Researcher: The target is an NADPH-dependent FMN reductase-like domain-containing protein from Actinomycetota, possibly a single domain of it, and the binder is a nanobody.

Target sequence: MLALYASPRKKGNTAILLDELVAGAGEAGLEATVFHVASMDIRPCRECNACYEDGKCVQNDDMQQIYPHLAAARVVAMAAPVFSMNICAQAKALIDRCQCLWSARYVLKQTPVDPAFEAVRGGFFISCCGRDAPETFDCTRPTMAYFFYIIQVGGWESLTFAAVDEAGAIRRVPGALESAHDSGRSIES

Starting nanobody: EVQLVESGGGLVQPGRSLTLSCAASGFTSSKSLMGWYRQAPGKQRELVAAIFRRRIGAIDSVRGRFTISRDNAKNSIYLQMNSLRPEDTALYYCARYKDSGNLYIENAYWGQGTQVTVSS

Co-folded model of the target and the binder:
Amino acid sequence: MLALYASPRKKGNTAILLDELVAGAGEAGLEATVFHVASMDIRPCRECNACYEDGKCVQNDDMQQIYPHLAAARVVAMAAPVFSMNICAQAKALIDRCQCLWSARYVLKQTPVDPAFEAVRGGFFISCCGRDAPETFDCTRPTMAYFFYIIQVGGWESLTFAAVDEAGAIRRVPGALESAHDSGRSIES
Amino acid sequence: EVQLVESGGGLVQPGRSLTLSCAASGFTSSKSLMGWYRQAPGKQRELVAAIFRRRIGAIDSVRGRFTISRDNAKNSIYLQMNSLRPEDTALYYCARYKDSGNLYIENAYWGQGTQVTVSS
């Protein structure tokens, strides 16, 4: 499993939930490769279109460490809080840097992931928002759908919790940690 | 010890059907990422179809013609091959991934293969 922690707070609510997902997956025999995205040097896409030539981004930063795992992992999980009605900027920068995968597929007619694996790959999106308003996640859905689509993940699920603001508050939400853990254990179903 | 034994290959005419079988031992196939690969003469080995739990996938050139399936009671996977074409001629391999989370081909156990020849 590739586990992407996009929250700028390592002990934030989304990180706590992804830790439980990773622990549950480990009990099912699925090891995790972890990246703390907010602590990495991942610059935004510059729209230079150099990736049209070979399907690779020319920016030599920490995103280069993530690209091999986007193709090789059978399961990709992203934990990102809602900031300003969508996923945090750290997660969005990573997603935008996947434009080179779009170029590989649609400009160069190459498949970075073997097409037979798309249907057996899975994705998870974990998010929290401080508002007691579940519609706060509405803008995250098309953003995350595009992310999983461009990395050739055939299906994905979400775990989202509204009314969760202070760091650690998710631990007091009934059944939240259990749900994340059980999702990890069931990731192979 | 992990073993994969393929069977069901043969010589068939175009448009006919074959069912390939892969008997697995030394692991539980129902919890494993498994697939069928093929290698035509002078070509690289290519993934044809994959199965993990209830999820299945196949390459575009065989989609709608080939179906991967699993029988948990027999600890086996199958490839149902319909409407066979001469370009399907290859040595077909069953594969089991050592780690269901890692799609690198180096992370697979292989069977010996079964030959499928489609010729008029």
């Amino acid at each position: 499993m590739l586990a992407l922690y996009a929250s700028p707070r390592k002990k934030g609510n989304t990180a706590i939930l992804l830790d439980e997902l990773v622990a549950g997956a480990g009990e099912a025999g699925l090891e995790a490769t972890v990246f703390h995205v907010a602590s990495m040097d991942i610059r935004p896409c510059r729209e230079c279109n150099a990736c049209y030539e070979d399907g690779k981004c020319v920016q030599n930063d920490d995103m280069q460490q993530i690209y091999p795992h986007l193709a090789a992992a059978r399961v990709v999980a992203m934990a990102a809080p809602v900031f300003s009605m969508n996923i945090c900027a750290q997660a969005k920068a990573l997603i935008d840097r996947c434009q080179c995968l779009w170029s590989a597929r649609y400009v160069l007619k190459q498949t970075p992931v073997d097409p037979a694996f798309e249907a057996v790959r899975g994705g998870f999106f974990i998010s929290c928002c401080g508002r007691d308003a579940p519609e706060t996640f509405d803008c995250t859905r098309p953003t995350m759908a595009y992310f999983f689509y461009i990395i050739q993940v055939g299906g994905w699920e979400s775990l989202t919790f509204a009314a969760v603001d202070e760091a650690g508050a998710i631990r007091r939400v009934p059944g939240a940690l259990e749900s994340a853990h059980d999702s990890g254990r069931s990731i192979e179903s | 010890e992990v073993q994969l034994v393929e069977s069901g290959g043969g010589l068939v005419q175009p448009g006919r059907s074959l069912t390939l079988s892969c008997a697995a031992s030394g692991f539980t196939s129902s919890k494993s990422l498994m697939g069928w690969y093929r290698q035509a003469p002078g070509k690289q080995r290519e993934l044809v179809a994959a199965i993990f739990r209830r999820r299945i996938g196949a390459i575009d050139s065989v989609r709608g013609r080939f179906t991967i399936s699993r029988d948990n009671a027999k600890n086996s996977i199958y490839l149902q091959m319909n409407s066979l074409r001469p370009e399907d001629t290859a040595l077909y391999y069953c594969a089991r991934y050592k780690d269901s989370g890692n799609l690198y081909i180096e992370n697979a156990y292989w069977g010996q293969g079964t030959q499928v020849t489609v010729s008029s």

Where is the site?

Modeller: It spans helices and loops, mainly the target's A72 to R74, D114 to R121, and C-terminal E188 and S189. Numbering runs sequentially along each chain, without an antibody scheme. The structures and binding effects I describe, however plausible, are computed rather than measured.

Researcher: Would R55K, in CDR2, tighten or loosen the grip on the target?

Modeller: Tighten it, by prediction, so this mutant becomes the parent, the design that substitutions are made on and compared with. Arginine lies against the target's A119 and V120, near its positive R74, while lysine rests on V120 alone. A slimmer tip may fit more easily there, though it is still positive.

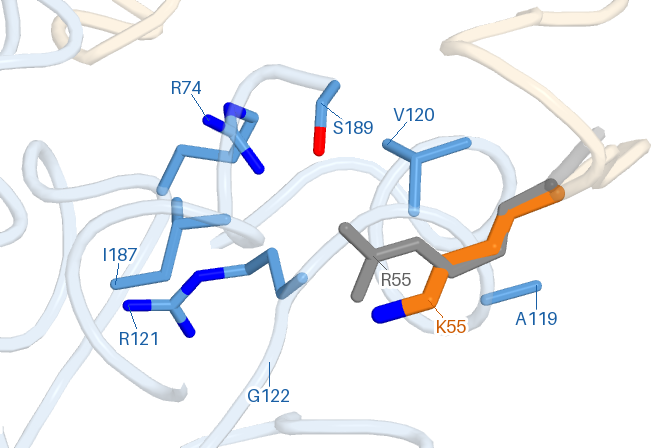
R55K, with the old side chain gray, the new one orange, and target residues including R74, A119 and V120 blue. These views use one predicted model apiece and draw its polar contacts as dashes; some don't hold up in repeat predictions, and the text doesn't count them.

Researcher: Would ordering F52K, also in CDR2, give me a better binder than I have now?

Modeller: No, a far worse one is predicted. Phenylalanine nestles among the target's R74, V120 and E188, whereas the mutant has no reliable placement. Lysine probably fails to replace the ring's broad surface, and it would bring positive charge toward R74.

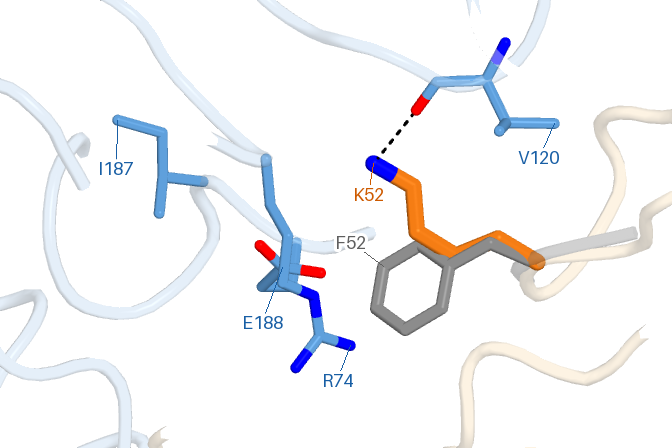
F52K with target residues R74, V120, I187 and E188.

Researcher: Claim: the CDR3 mutant S100P binds better than the parent. Agree or disagree?

Modeller: Disagree; it is expected to bind far worse. Serine hydrogen-bonds to the target's E188 and, through its backbone, to the target's R74. Proline keeps only the R74 bond. Having no hydrogen-bond donor is a likely cost, and its ring may also constrain the loop.

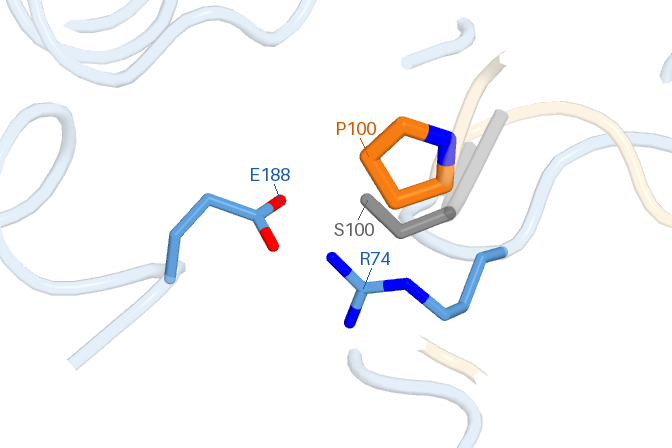
S100P with target residues R74 and E188.

Researcher: Would G57S, in CDR2, strengthen or weaken the hold?

Modeller: Weaken it, in the prediction. Glycine just grazes the target's A116, A119 and V120. Serine adds a hydrogen bond to the A116 backbone, and binder R54 gains one to the backbone of target S189, but binder L103 loses contact with target A73. The new bonds may come at the price of a disturbed fit.

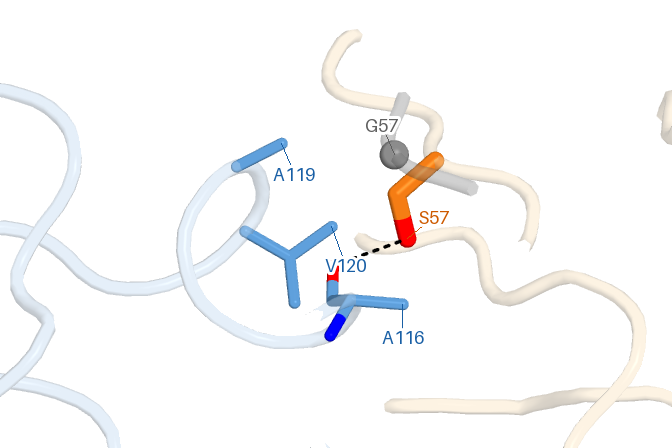
G57S with target residues A116, A119 and V120.

Researcher: Would I get a better binder by ordering G101I, in CDR3?

Modeller: No, the computed binding is far worse. Glycine forms a backbone-to-backbone hydrogen bond with the target's R74, and with isoleucine no dependable complex emerges. Such a close approach of the two main chains may leave little room for a side chain.

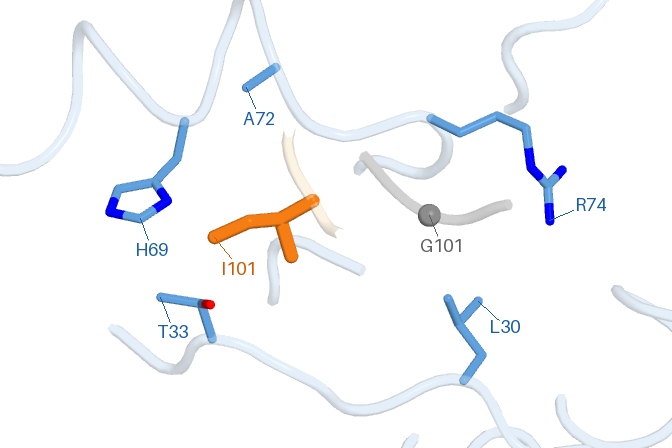
G101I laid onto the parent's pose, with target residues including L30, A72 and R74.

Researcher: Claim: Y97P, in CDR3, improves on the parent. Do you agree?

Modeller: I disagree; predicted binding is much poorer. Tyrosine sits against the target's F117, while the mutant's position is uncertain. Proline removes that aromatic contact and could also distort the backbone at the base of the loop.

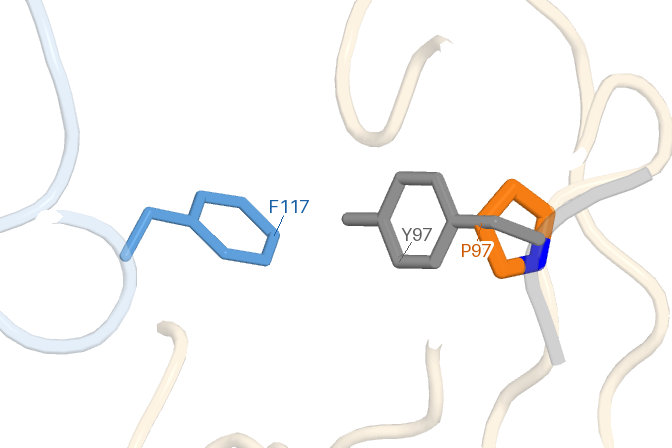
Y97P laid onto the parent's pose, with target residue F117.

Researcher: Would Y97E tighten or loosen the grip?

Modeller: Loosen it greatly, as modelled, again with no trustworthy placement. Glutamate lacks proline's backbone restriction, so the shared problem is probably losing the ring beside the target's F117. A carboxylate is a poor partner for that nonpolar surface.

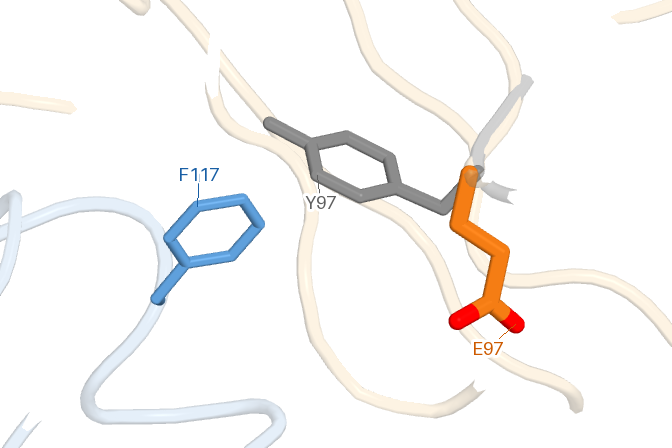
Y97E overlaid on the parent's pose, with target residue F117.

Researcher: Would ordering A58Y, in CDR2, give me a better binder?

Modeller: Yes, a better one is predicted, and the parent becomes R55K/A58Y. Alanine and tyrosine both merely brush the target's P115 and A116, and binder R53 stops resting against target S189. These contacts don't explain the gain.

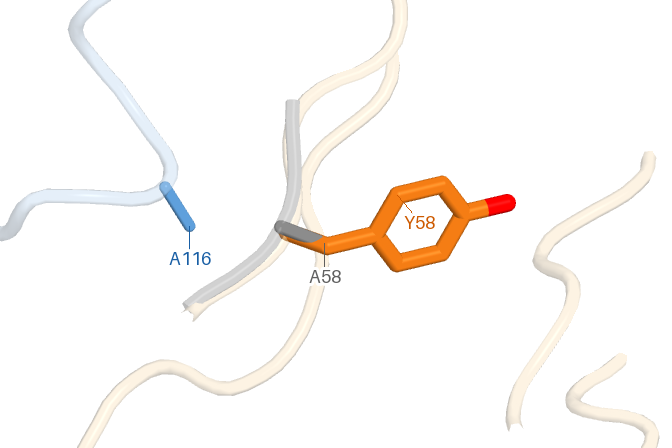
A58Y with target residue A116.

Researcher: Suppose I claim that E106S, in CDR3, beats this parent. Agree or disagree?

Modeller: Disagree; expected binding is about equal, so glutamate stays. Neither residue makes lasting contact with the target, which may be why removing the charge matters little. Binder R53 regains its contact with target S189, without evident benefit.

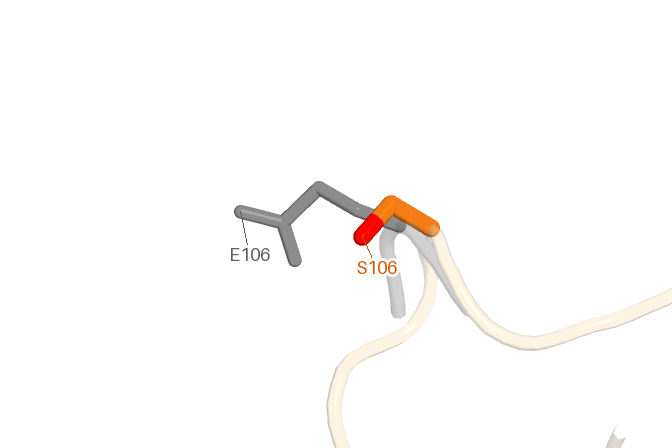
E106S, with no target residue near enough to be drawn.

Researcher: Would Y58R make the grip tighter or looser?

Modeller: Looser, by prediction. Tyrosine skims the target's P115 and A116, and arginine only A116. Binder R53 regains target S189, but binder Y104 loses a hydrogen bond to the backbone of target P68. An uncharged ring may suit this edge better, though such light contacts leave the reason unclear.

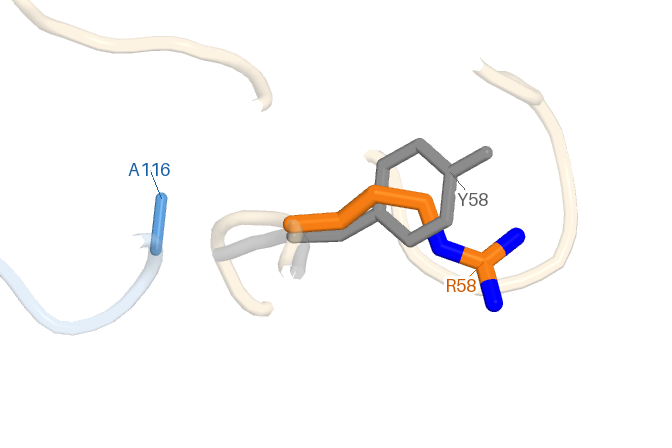
Y58R with target residue A116.

Researcher: If I order G101M, in CDR3, do I get a better binder?

Modeller: No, a much worse one, as modelled. Methionine keeps the backbone bond with the target's R74 and reaches its L30, but binder L103 loses target A73. Taken with the isoleucine mutant, this suggests that the loop needs glycine's small size or backbone freedom more than extra nonpolar contact.

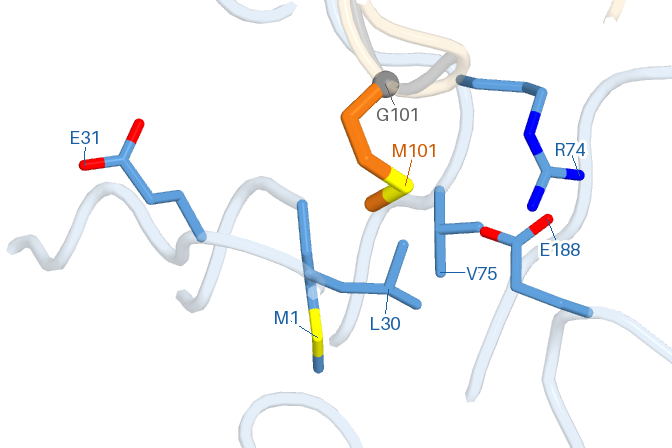
G101M with target residues including L30, R74 and E188.

Researcher: Claim: the CDR2 mutant G57Q is a better binder than the parent. Agree?

Modeller: Disagree; it is predicted to bind far worse. Glycine's light touch on the target's A116, A119 and V120 gives way to a complex with no settled arrangement. Glutamine may simply be too large to lie beside that helix.

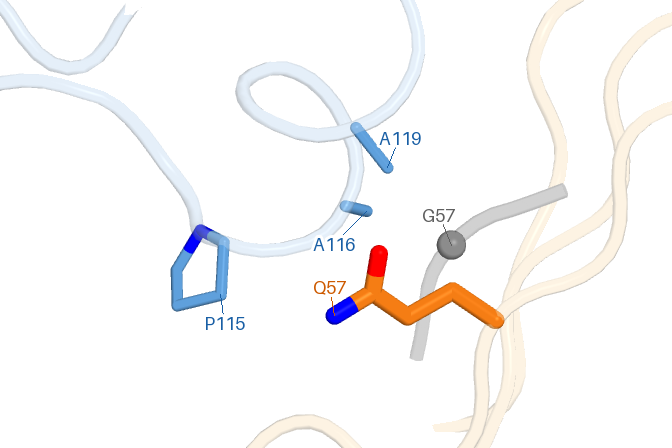
G57Q with target residues P115, A116 and A119.

Researcher: Would R54Q, in CDR2, tighten or loosen the hold?

Modeller: Likely neither, going by the prediction, so the parent stands. Arginine has no persistent target contact, and glutamine only grazes the target's S189, which binder R53 also rests against again. The charge at this peripheral position seems to contribute little.

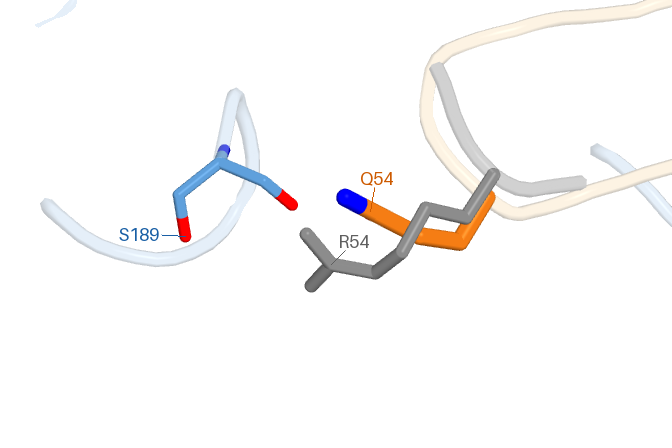
R54Q with target residue S189.

Researcher: Would ordering L103T, in CDR3, improve on the binder I have?

Modeller: No, expect a far worse binder. Leucine makes a backbone-to-backbone hydrogen bond with the target's A72 and fits among its A72, A73, R74, F117 and R121. The mutant cannot be placed with confidence. Shorter and more polar, threonine probably leaves that space poorly filled.

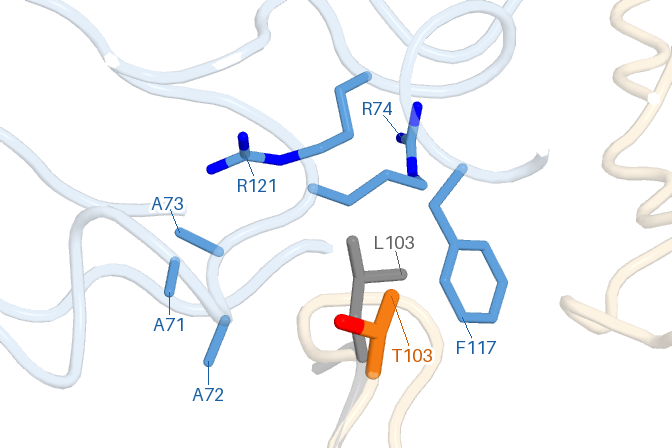
L103T with target residues including A72, A73, R74, F117 and R121.

Researcher: Claim: A50I, in CDR2, outdoes the parent. Agree or disagree?

Modeller: Disagree; computed binding is worse. Alanine touches the target's F117, and isoleucine reaches its V120 as well. Binder R53 regains target S189, but binder L33 in CDR1 loses F117. The larger side chain appears to crowd a neighbour off that ring.

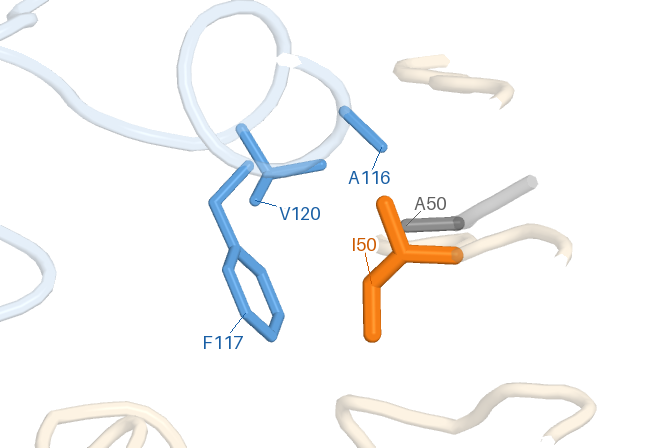
A50I with target residues A116, F117 and V120.

Researcher: Back in CDR3, would L103I tighten or loosen the grip?

Modeller: Loosen it sharply, by prediction. Isoleucine retains the backbone bond to the target's A72 and still meets its A72, R74 and F117, but loses A73 and R121. The two side chains are equal in size, so shape is the likely issue: isoleucine, like threonine, branches right next to the backbone.

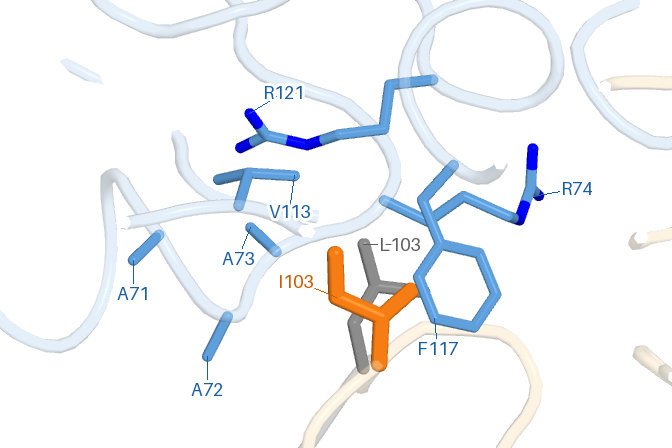
L103I with target residues including A72, A73, R74, F117 and R121.

Researcher: Would G57I, in CDR2, be a better binder to order?

Modeller: No, it is modelled as far worse. Where glycine lightly meets the target's A116, A119 and V120, isoleucine yields no reliable complex. Serine costs something here, and polar glutamine and nonpolar isoleucine both cost more, which points to size more than polarity.

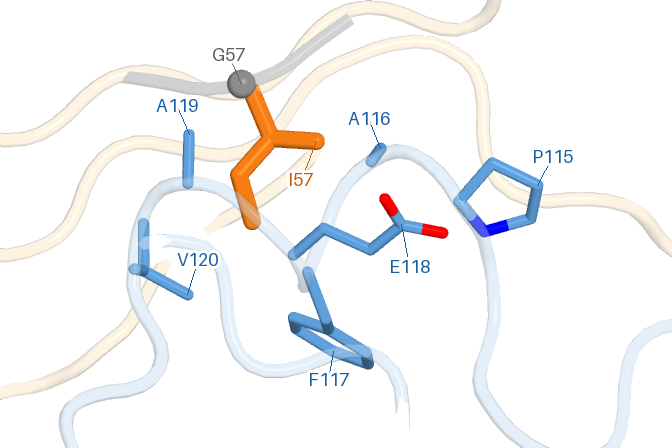
G57I laid onto the parent's pose, with target residues P115 through V120.

Researcher: Claim: Y104S, in CDR3, binds better than the parent. Agree or disagree?

Modeller: Agree, it is predicted to bind better, and the substitution is kept. Tyrosine lies against the target's P68 and A72 and hydrogen-bonds to the P68 backbone. Serine only brushes A72, while binder R53 regains target S189. That contact also returns in mutants that fare no better, so the contacts don't account for the gain. Perhaps a smaller residue lets the loop settle more easily.

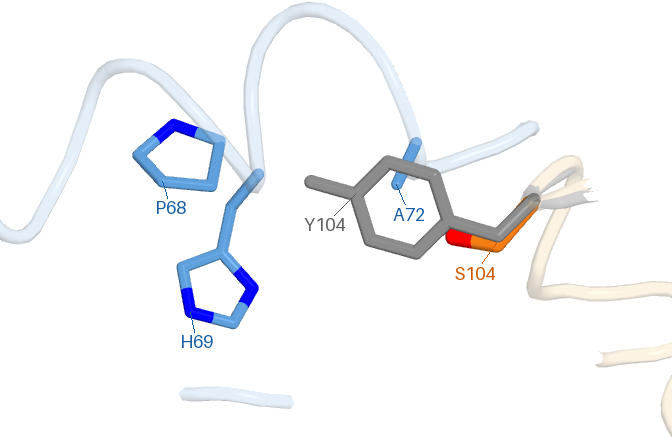
Y104S with target residues P68, H69 and A72.

Researcher: Which design comes out best overall?

Modeller: R55K/A58Y/Y104S, which is predicted to bind far better than the start and has a confidently modelled interface.

Its sequence: EVQLVESGGGLVQPGRSLTLSCAASGFTSSKSLMGWYRQAPGKQRELVAAIFRRKIGYIDSVRGRFTISRDNAKNSIYLQMNSLRPEDTALYYCARYKDSGNLSIENAYWGQGTQVTVSS

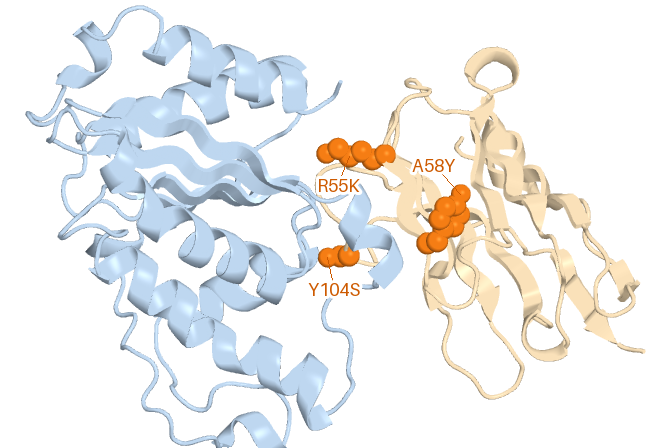
The whole final complex, with the target pale blue, the binder pale orange, and the side chains changed by R55K/A58Y/Y104S as orange spheres.

Researcher: So what does this target want from a binder?

Modeller: The predictions favor a snug nonpolar surround for the target's F117, built from the binder's L33, framework L47, A50, Y97 and L103. Within it they prefer a small residue at 50, an aromatic ring at 97 and leucine's particular shape at 103. Nearby, they favor the ring of binder F52 against the target's R74, V120 and E188.

They also favor keeping the CDR3 hydrogen bonds, from binder S100 to target R74 and E188, from binder G101 to the R74 backbone, and from binder L103 to the backbone of target A72. In CDR2, binder R53 adds one to the E188 backbone.

Around the binder's rim, lysine at 55, tyrosine at 58 and serine at 104 are preferred for less certain reasons; K55 still lies near the like charge of target R74 in the final complex. Binder positions 54 and 106 tolerate the neutral polar substitutions tried.

The predictions disfavor replacing the binder's glycines at 57 and 101, proline at 97 or 100, added bulk at 50, and trading the rings at 52, 58 or 97 for charged side chains. At this site, preserving the close fit around the target's F117 and R74 appears to matter more than adding contacts.